Mutating a nanobody against a Vibrio acyl-CoA synthetase

The target was a Vibrio protein annotated as an acyl-CoA synthetase, possibly a single domain of it. The site was largely helical, with an adjoining strand and loops, and mixed acidic, small polar and hydrophobic side chains.

Target sequence: MNKLSTIFLTSVLSIVSTQALAHPLERLIEKNTTLYTESTESKESAYEEAMSMLTELKASSSIELKQQLDVYAINLVHKSISLDEGTYITAQEYMNEEGELLYKGVLNVAYQYLQLESNR

The binder was a 118-residue nanobody whose starting version could not be placed on the target with confidence.

Starting nanobody: QVQLVETGGGLVQPGGSLKLSCAASGSDVNRNVMGWYRQAPGKQRELVATMYTSGSTYSEDSVKGRFTISRDNAKNTVYLQMNSLKPEDTAVYYCNARNVLNRELSYWGQGTQVTVSS

Co-folded model of the target and the binder:
Amino acid sequence: MNKLSTIFLTSVLSIVSTQALAHPLERLIEKNTTLYTESTESKESAYEEAMSMLTELKASSSIELKQQLDVYAINLVHKSISLDEGTYITAQEYMNEEGELLYKGVLNVAYQYLQLESNR
Amino acid sequence: QVQLVETGGGLVQPGGSLKLSCAASGSDVNRNVMGWYRQAPGKQRELVATMYTSGSTYSEDSVKGRFTISRDNAKNTVYLQMNSLKPEDTAVYYCNARNVLNRELSYWGQGTQVTVSS
């Protein structure tokens, strides 16, 4: 980008700064992934386990999230991984082979990151 | 390196009280599901109480109303207040920290002996 384009973008940036600062060569990637808790003997415990996972994810850095969510990202912008809106928790009831009724918390995690475009 | 150190065990008469402490280093107690477990001679280790990262707690029926788990984040310590102790509460008490996102990251303290005898 030449100086003129940067100056023009800067004068508008005070209104739309985050999108303008995310250079035309960066793409926002939005993903979902599912995490499961340990099995529990009650539905209430399954929700508490899943809420504990969400609390830990919210306290995690972008670097930690990459490992915790098993994120595979090509040309990842450094430290750009973050949780997104739309994360929610459900509880799954199931019966094991011994006939025991058990529960797992199911955390549907919405996250996003920036990807550098390398084809130019 | 996560390290858990239990203290506060001892000999007490039935009906007495003890407060156990679990001091943690290498990980924050508010970022782990913290638990107290106990193991009596010849028995399997059993859960006593749980402190979830949210601060919600769970206690087993056998100790509900008598034992209270609590957390002090500034001291990075989890407690078990044990009231109305009974001989059947005699056991080695263990602190546990587990990472809910990586099940292989589960840590145990060395244990502290609690003996309730008349």

Residues are numbered sequentially along each chain, not by an antibody scheme. All structures and mutational effects came from a prediction model, and none was measured. Each trial was built on and compared with the best design so far, called the reference.

Trial 1, R98K in the binder's CDR3, was predicted to be deleterious. Lysine keeps the positive charge but offers fewer hydrogen-bonding groups than arginine. Neither version had a reliable placement, so contacts could not explain the result, and R98 stayed.

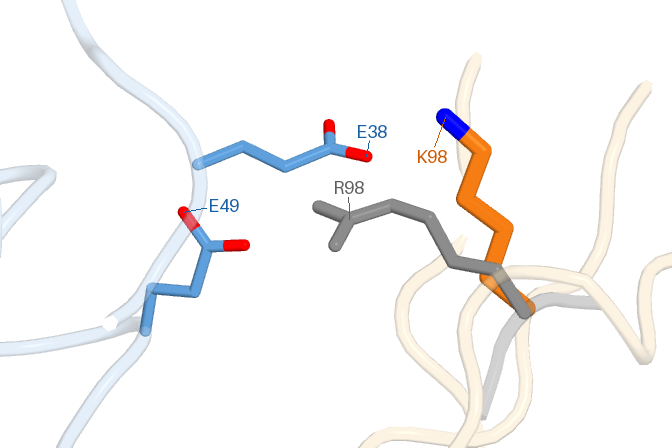
R98K near target E38 and E49, with the old side chain in gray, the new one in orange and target residues in blue. These views use one predicted model apiece and draw its polar contacts as dashes; the text follows the consensus of the predictions, so the two can differ.

In trial 2, N99S in CDR3, the modelled interface improved. The nanobody now took up a defined position, with S99 hydrogen bonding to target E56. The short hydroxyl side chain may meet that carboxylate more comfortably than asparagine's amide. This design became the reference.

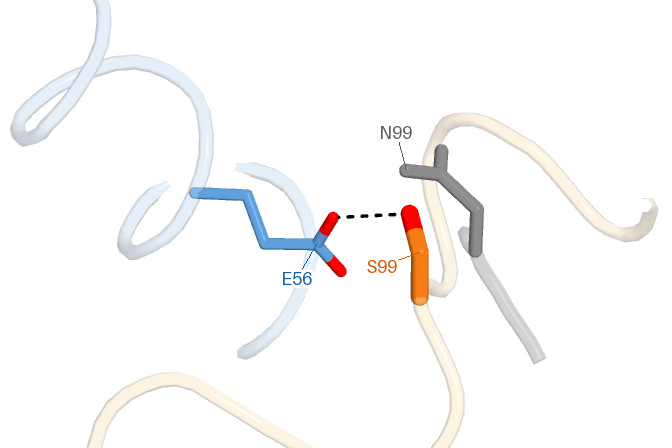
N99S beside target E56.

Trial 3, V100P in CDR3, was predicted to be neutral. Valine had rested on target M53 and made a backbone hydrogen bond to target E56. Proline, lacking a backbone NH, lost that bond but lay against target S52, M53 and E56. Binder R31 traded its contact with target A59 for a salt bridge to E56, while binder S99 and T53 lost hydrogen bonds to target E56 and T55, respectively. Gains and losses apparently balanced, and valine was kept.

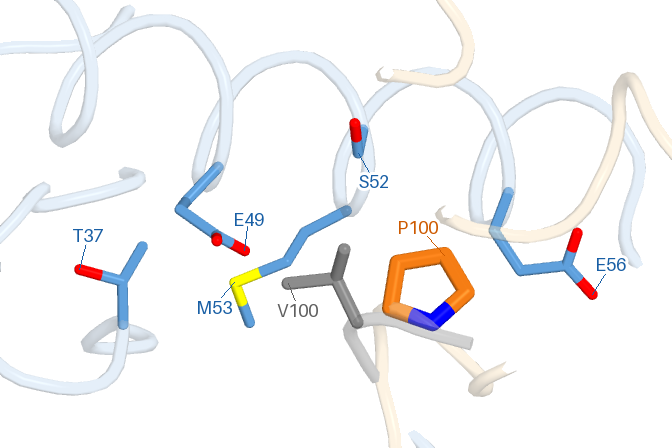
V100P among target E49, S52, M53 and E56.

Trial 4 paired N30S/N32L in CDR1, and predicted binding was stronger. Binder position 30 only grazed target T55 with either residue, while L32 brushed target E56, where asparagine had made no consistent contact. Such light contacts explained little, and neither mutation could be credited alone. Both were carried forward.

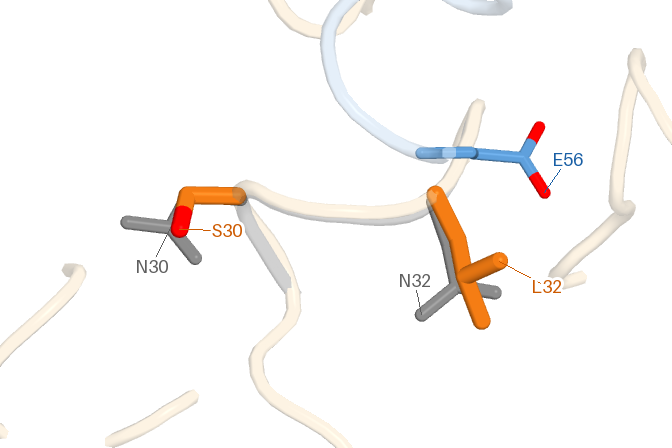
N30S/N32L with target E56.

With S56A/Y58Q in CDR2, trial 5 was more likely to bind, by the model. Binder A56 gave up serine's hydrogen bond to target E48 but still sat against it. Binder Q58 hydrogen bonded to target S45, whereas tyrosine had no stable partner. The flexible amide may have suited this polar spot, though the two effects were not separated. The pair joined the reference.

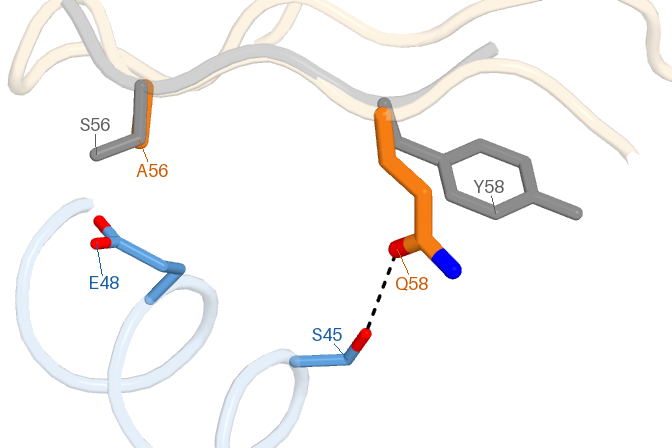
S56A/Y58Q beside target S45 and E48.

In trial 6, S99R/V100F in CDR3, the modelled interface deteriorated sharply. Binder S99 and the V100 backbone had both bonded to target E56, with valine lying against target E49 and M53. The variant could no longer be placed reliably and was discarded. Arginine might seem a natural partner for glutamate, but two bulky replacements probably crowded this stretch.

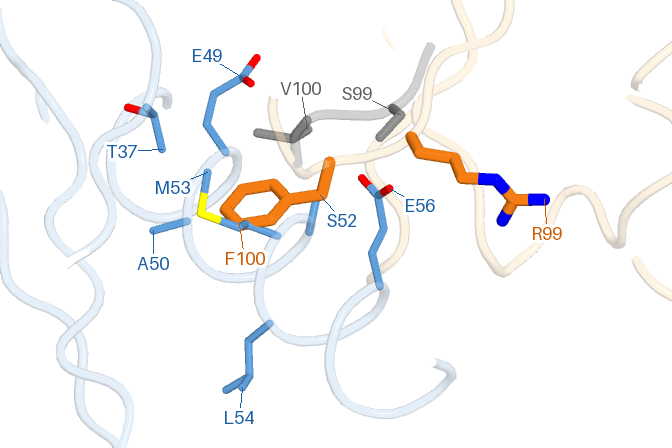
S99R/V100F laid onto the earlier design's pose, near target E49, M53 and E56.

Trial 7, V100H, was predicted to be strongly deleterious. Histidine still touched target M53 and hydrogen bonded to E56, but lost valine's packing on E49, and the nanobody shifted. Binder Y52 moved off target E48 and picked up T40, binder T53 moved its backbone bond from target S52 to E49, and binder V33 met target E38. The larger ring seemingly dislodged CDR2 as well, and valine remained.

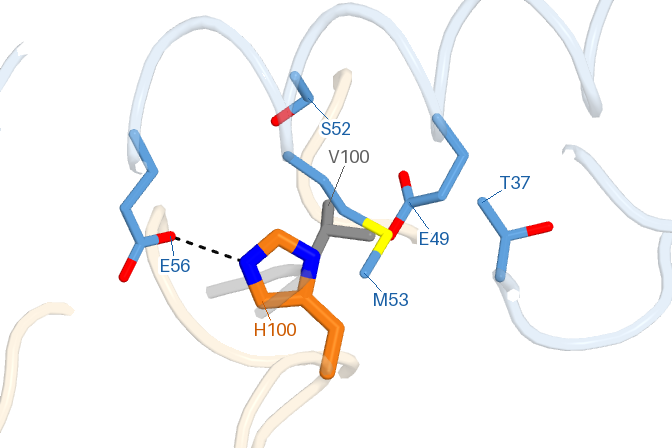
V100H among target E49, S52, M53 and E56.

Trial 8 restored two starting residues with A56S/S99N, and predicted binding was much weaker. Binder S56 regained its hydrogen bond to target E48, but N99 scarcely reached target E56, and the backbones of binder V100 and L101 both lost their bonds to that glutamate. New contacts, including a salt bridge from binder R31 to E56, did not compensate. Together with trial 2, this suggested that S99 helps seat CDR3, although A56S may have contributed. The reference stood.

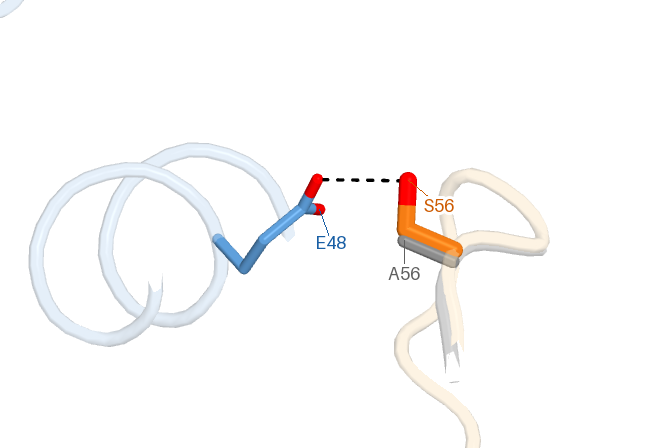
A56S beside target E48.

R98L, in trial 9, left the nanobody far less likely to bind, by the model. In the reference, binder R98 formed a salt bridge with target E49. Leucine cannot pair with a carboxylate, and no dependable placement survived, so arginine was retained. Since lysine had also fared worse, albeit in an uncertain complex, arginine's reach or shape may matter along with its charge.

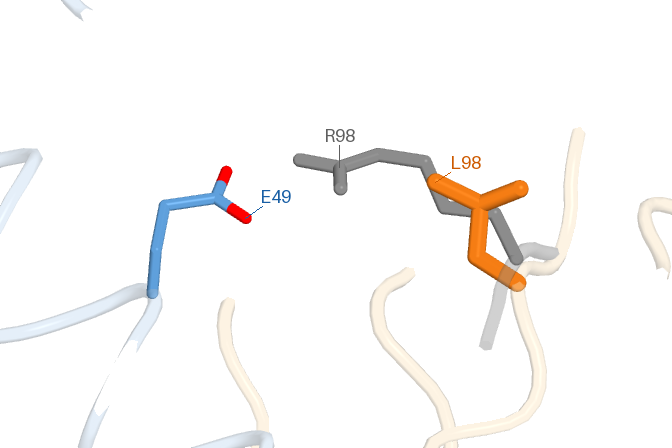
R98L laid onto the earlier design's pose, beside target E49.

Trial 10 combined Y52H in CDR2 with R103F in CDR3, and the modelled interface deteriorated greatly. Binder Y52 had lain across target E48 and E49, while binder R103 had formed a salt bridge with target E38 and a hydrogen bond to the backbone of target Y36. Phenylalanine can make neither bond, and histidine offers a smaller ring than tyrosine. Either change could have caused the loss of a reliable placement, and neither was kept.

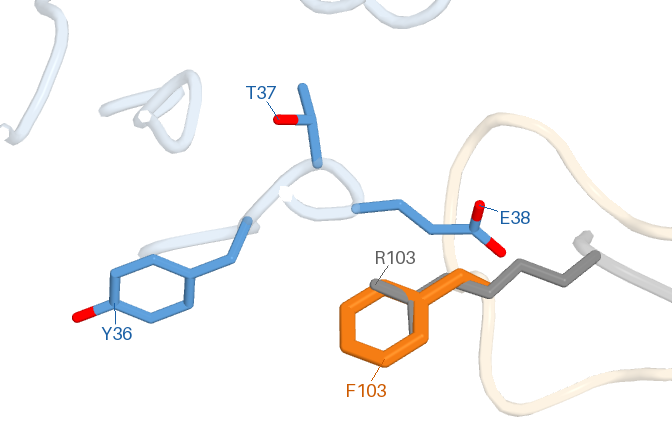
R103F near target Y36, T37 and E38.

In trial 11, L101F in CDR3, predicted binding was far weaker. Leucine had nestled against target M53, E56, L57 and Q68, with its backbone bonded to E56. Phenylalanine kept all of this and also reached target L35, so the contacts did not explain the drop. A rigid ring may fit this partly hydrophobic patch less well than a branched chain. Leucine stayed.

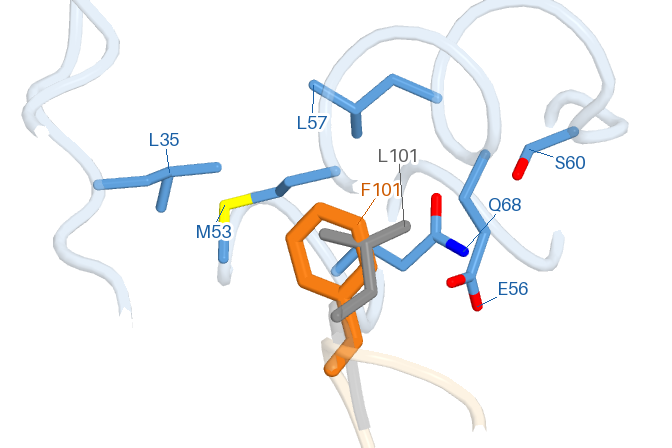
L101F among target L35, M53, E56, L57 and Q68.

Trial 12, Y52G, was predicted to be highly deleterious. Glycine removed the ring that covered target E48 and E49, and the model could no longer settle on a placement. This single mutation showed that the binder's Y52 mattered, probably as a broad surface against the glutamates' carbon chains, and it was left in place.

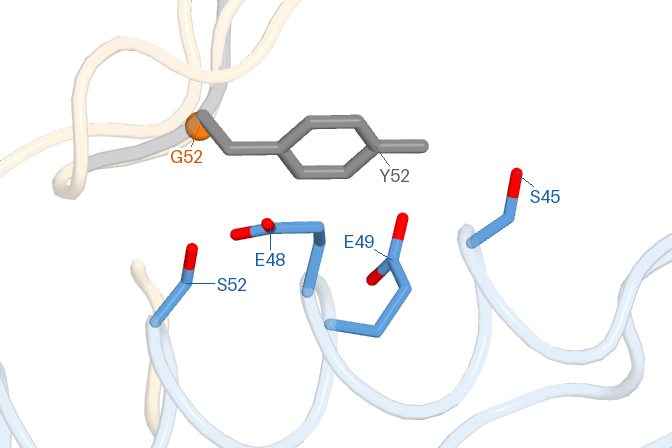
Y52G laid onto the earlier design's pose, near target E48 and E49.

With S99Y/L101H in trial 13, the modelled interface deteriorated. Binder Y99 leaned on target E56 without serine's hydrogen bond. Binder H101 kept the backbone bond to E56, added another hydrogen bond to it and still touched target Q68, but lost target M53 and L57. Extra polar bonding apparently could not offset the combined losses, and the pair was dropped.

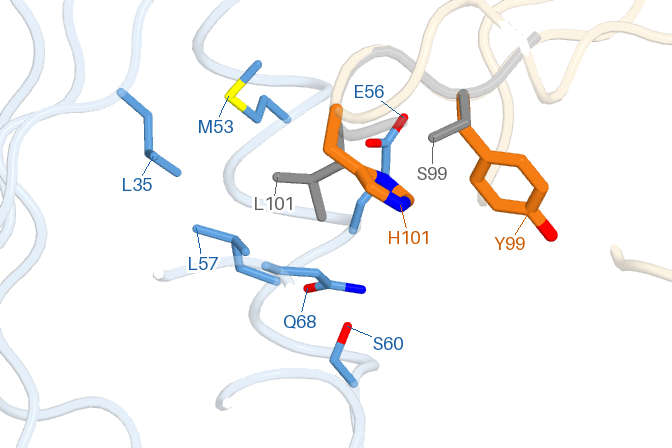
S99Y/L101H with target M53, E56, L57 and Q68.

Trial 14, L32V in CDR1, left predicted binding essentially unchanged. The shorter valine lost leucine's glancing contact with target E56, which suggested that this contact contributed little. The reference kept leucine.

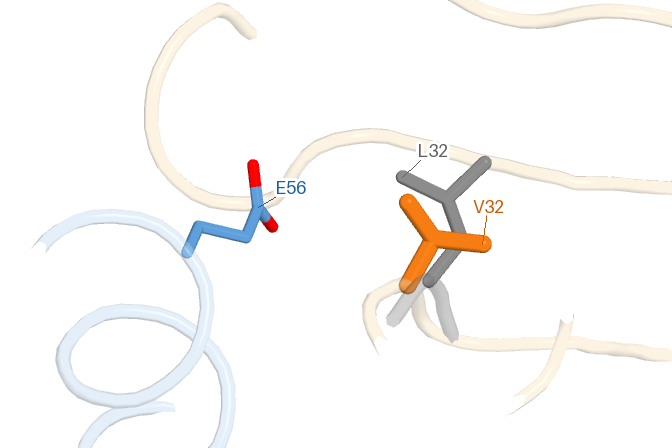
L32V near target E56.

Trial 15, R31Y/Y52F in CDR1 and CDR2, was predicted to be neutral. Binder Y31 rested on target A59 as arginine had, and binder F52 covered target E48 and E49 as tyrosine had. Neither the charge at 31 nor the hydroxyl at 52 therefore seemed essential. The reference was unchanged.

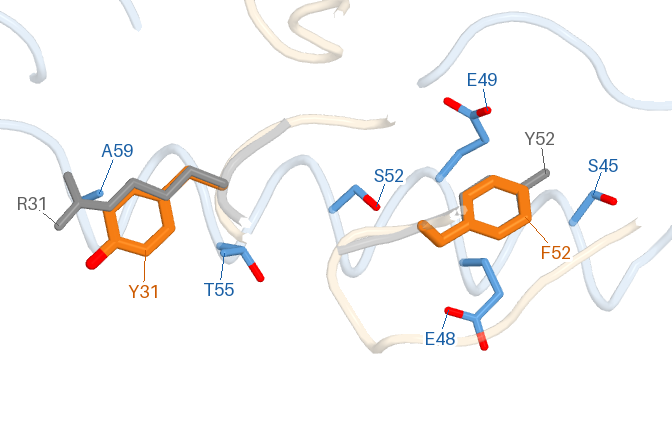
R31Y/Y52F with target E48, E49 and A59.

In trial 16, S30N/E104G in CDR1 and CDR3, the modelled interface improved. Binder position 30, back to asparagine, still only skimmed target T55, and position 104 had no consistent contact before or after. Contacts thus offered no explanation. Removing a negative charge near an acidic site, or freeing the loop, might have helped, but E104G was never tested alone. Both mutations entered the reference.

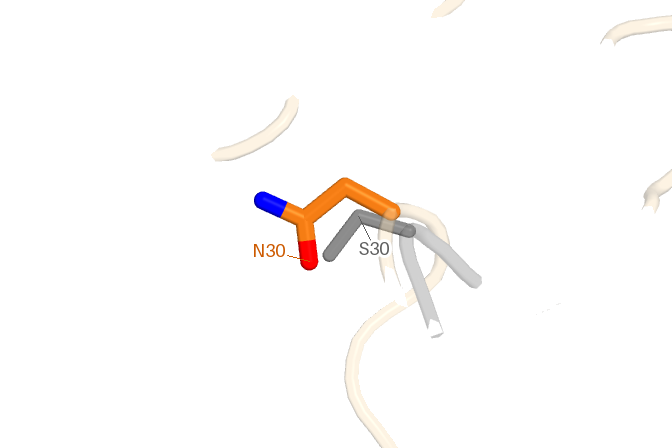
S30N, with no target residue close enough to be drawn.

After R31W/Y52H in trial 17, the nanobody was much less likely to bind, by the model. Binder R31 had touched target A59, and binder Y52 had covered target E48 and E49, but the variant had no trustworthy placement and was set aside. Y52H also featured in trial 10, which cast suspicion on the smaller, more polar ring without clearing tryptophan.

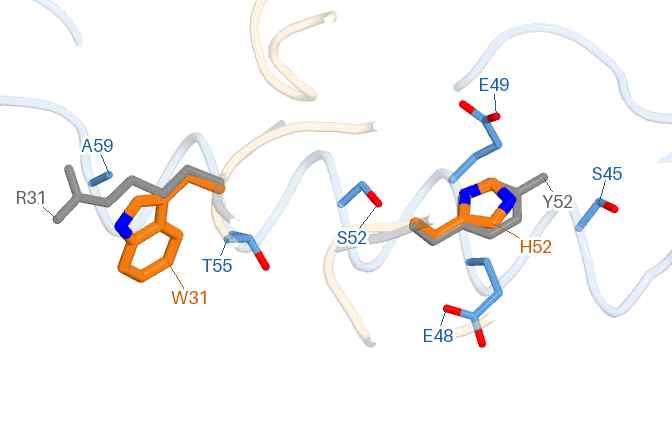
R31W/Y52H laid onto the earlier design's pose, near target E48, E49 and A59.

Trial 18, V33N/V100S in CDR1 and CDR3, made no appreciable difference to predicted binding. Binder N33 hydrogen bonded to target S52, which valine had only brushed. Binder S100 kept the backbone bond to target E56 and the contact with M53, touched S52, and hydrogen bonded to target E49. The added bonds may merely have repaid the cost of taking polar groups out of water. Neither mutation was adopted.

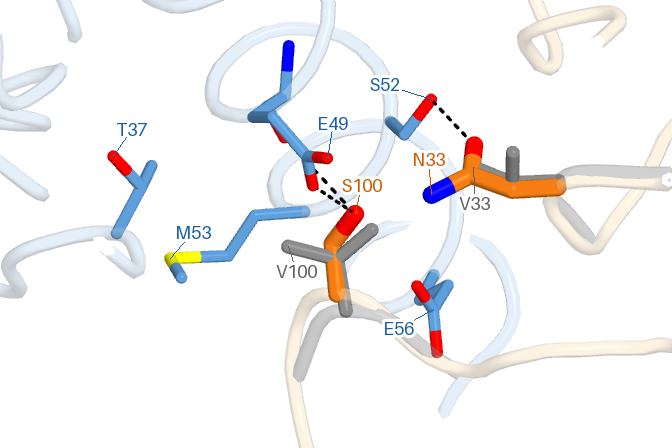
V33N/V100S with target E49, S52, M53 and E56.

The best design overall came from trial 16 and differed from the start by N32L/S56A/Y58Q/N99S/E104G. Its modelled interface was greatly improved and confidently predicted, although the bond from binder Q58 to target S45 was no longer among its contacts.

Final nanobody: QVQLVETGGGLVQPGGSLKLSCAASGSDVNRLVMGWYRQAPGKQRELVATMYTSGATQSEDSVKGRFTISRDNAKNTVYLQMNSLKPEDTAVYYCNARSVLNRGLSYWGQGTQVTVSS

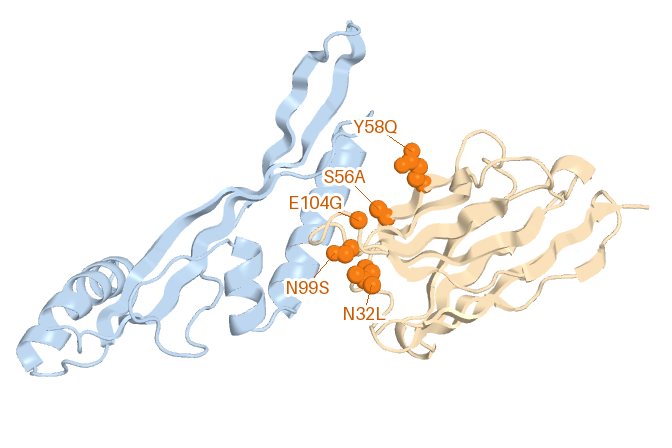
The final complex, with the target in pale blue, the binder in pale orange and side chains that differ from the start as orange spheres.

The predictions favored a binder that engaged the target's glutamates in specific ways. In CDR3, that meant arginine at 98 facing target E49, and serine at 99 bonding to target E56 alongside the backbones of 100 and 101. Position 100 suited a compact residue such as valine, proline or serine, and 101 suited leucine against target M53 and L57. Binder R103 paired with target E38, though its contribution was never isolated. In CDR2, the model favored tyrosine or phenylalanine at 52 over target E48 and E49, supported by hydrogen bonds from the unmutated T53 to target S52 and T55 and from S54 to target E48. The CDR1 positions appeared more permissive.

The changes to avoid, by these predictions, were replacing binder R98, removing the six-membered ring at 52, and putting larger side chains at 99 to 101, even where they added contacts.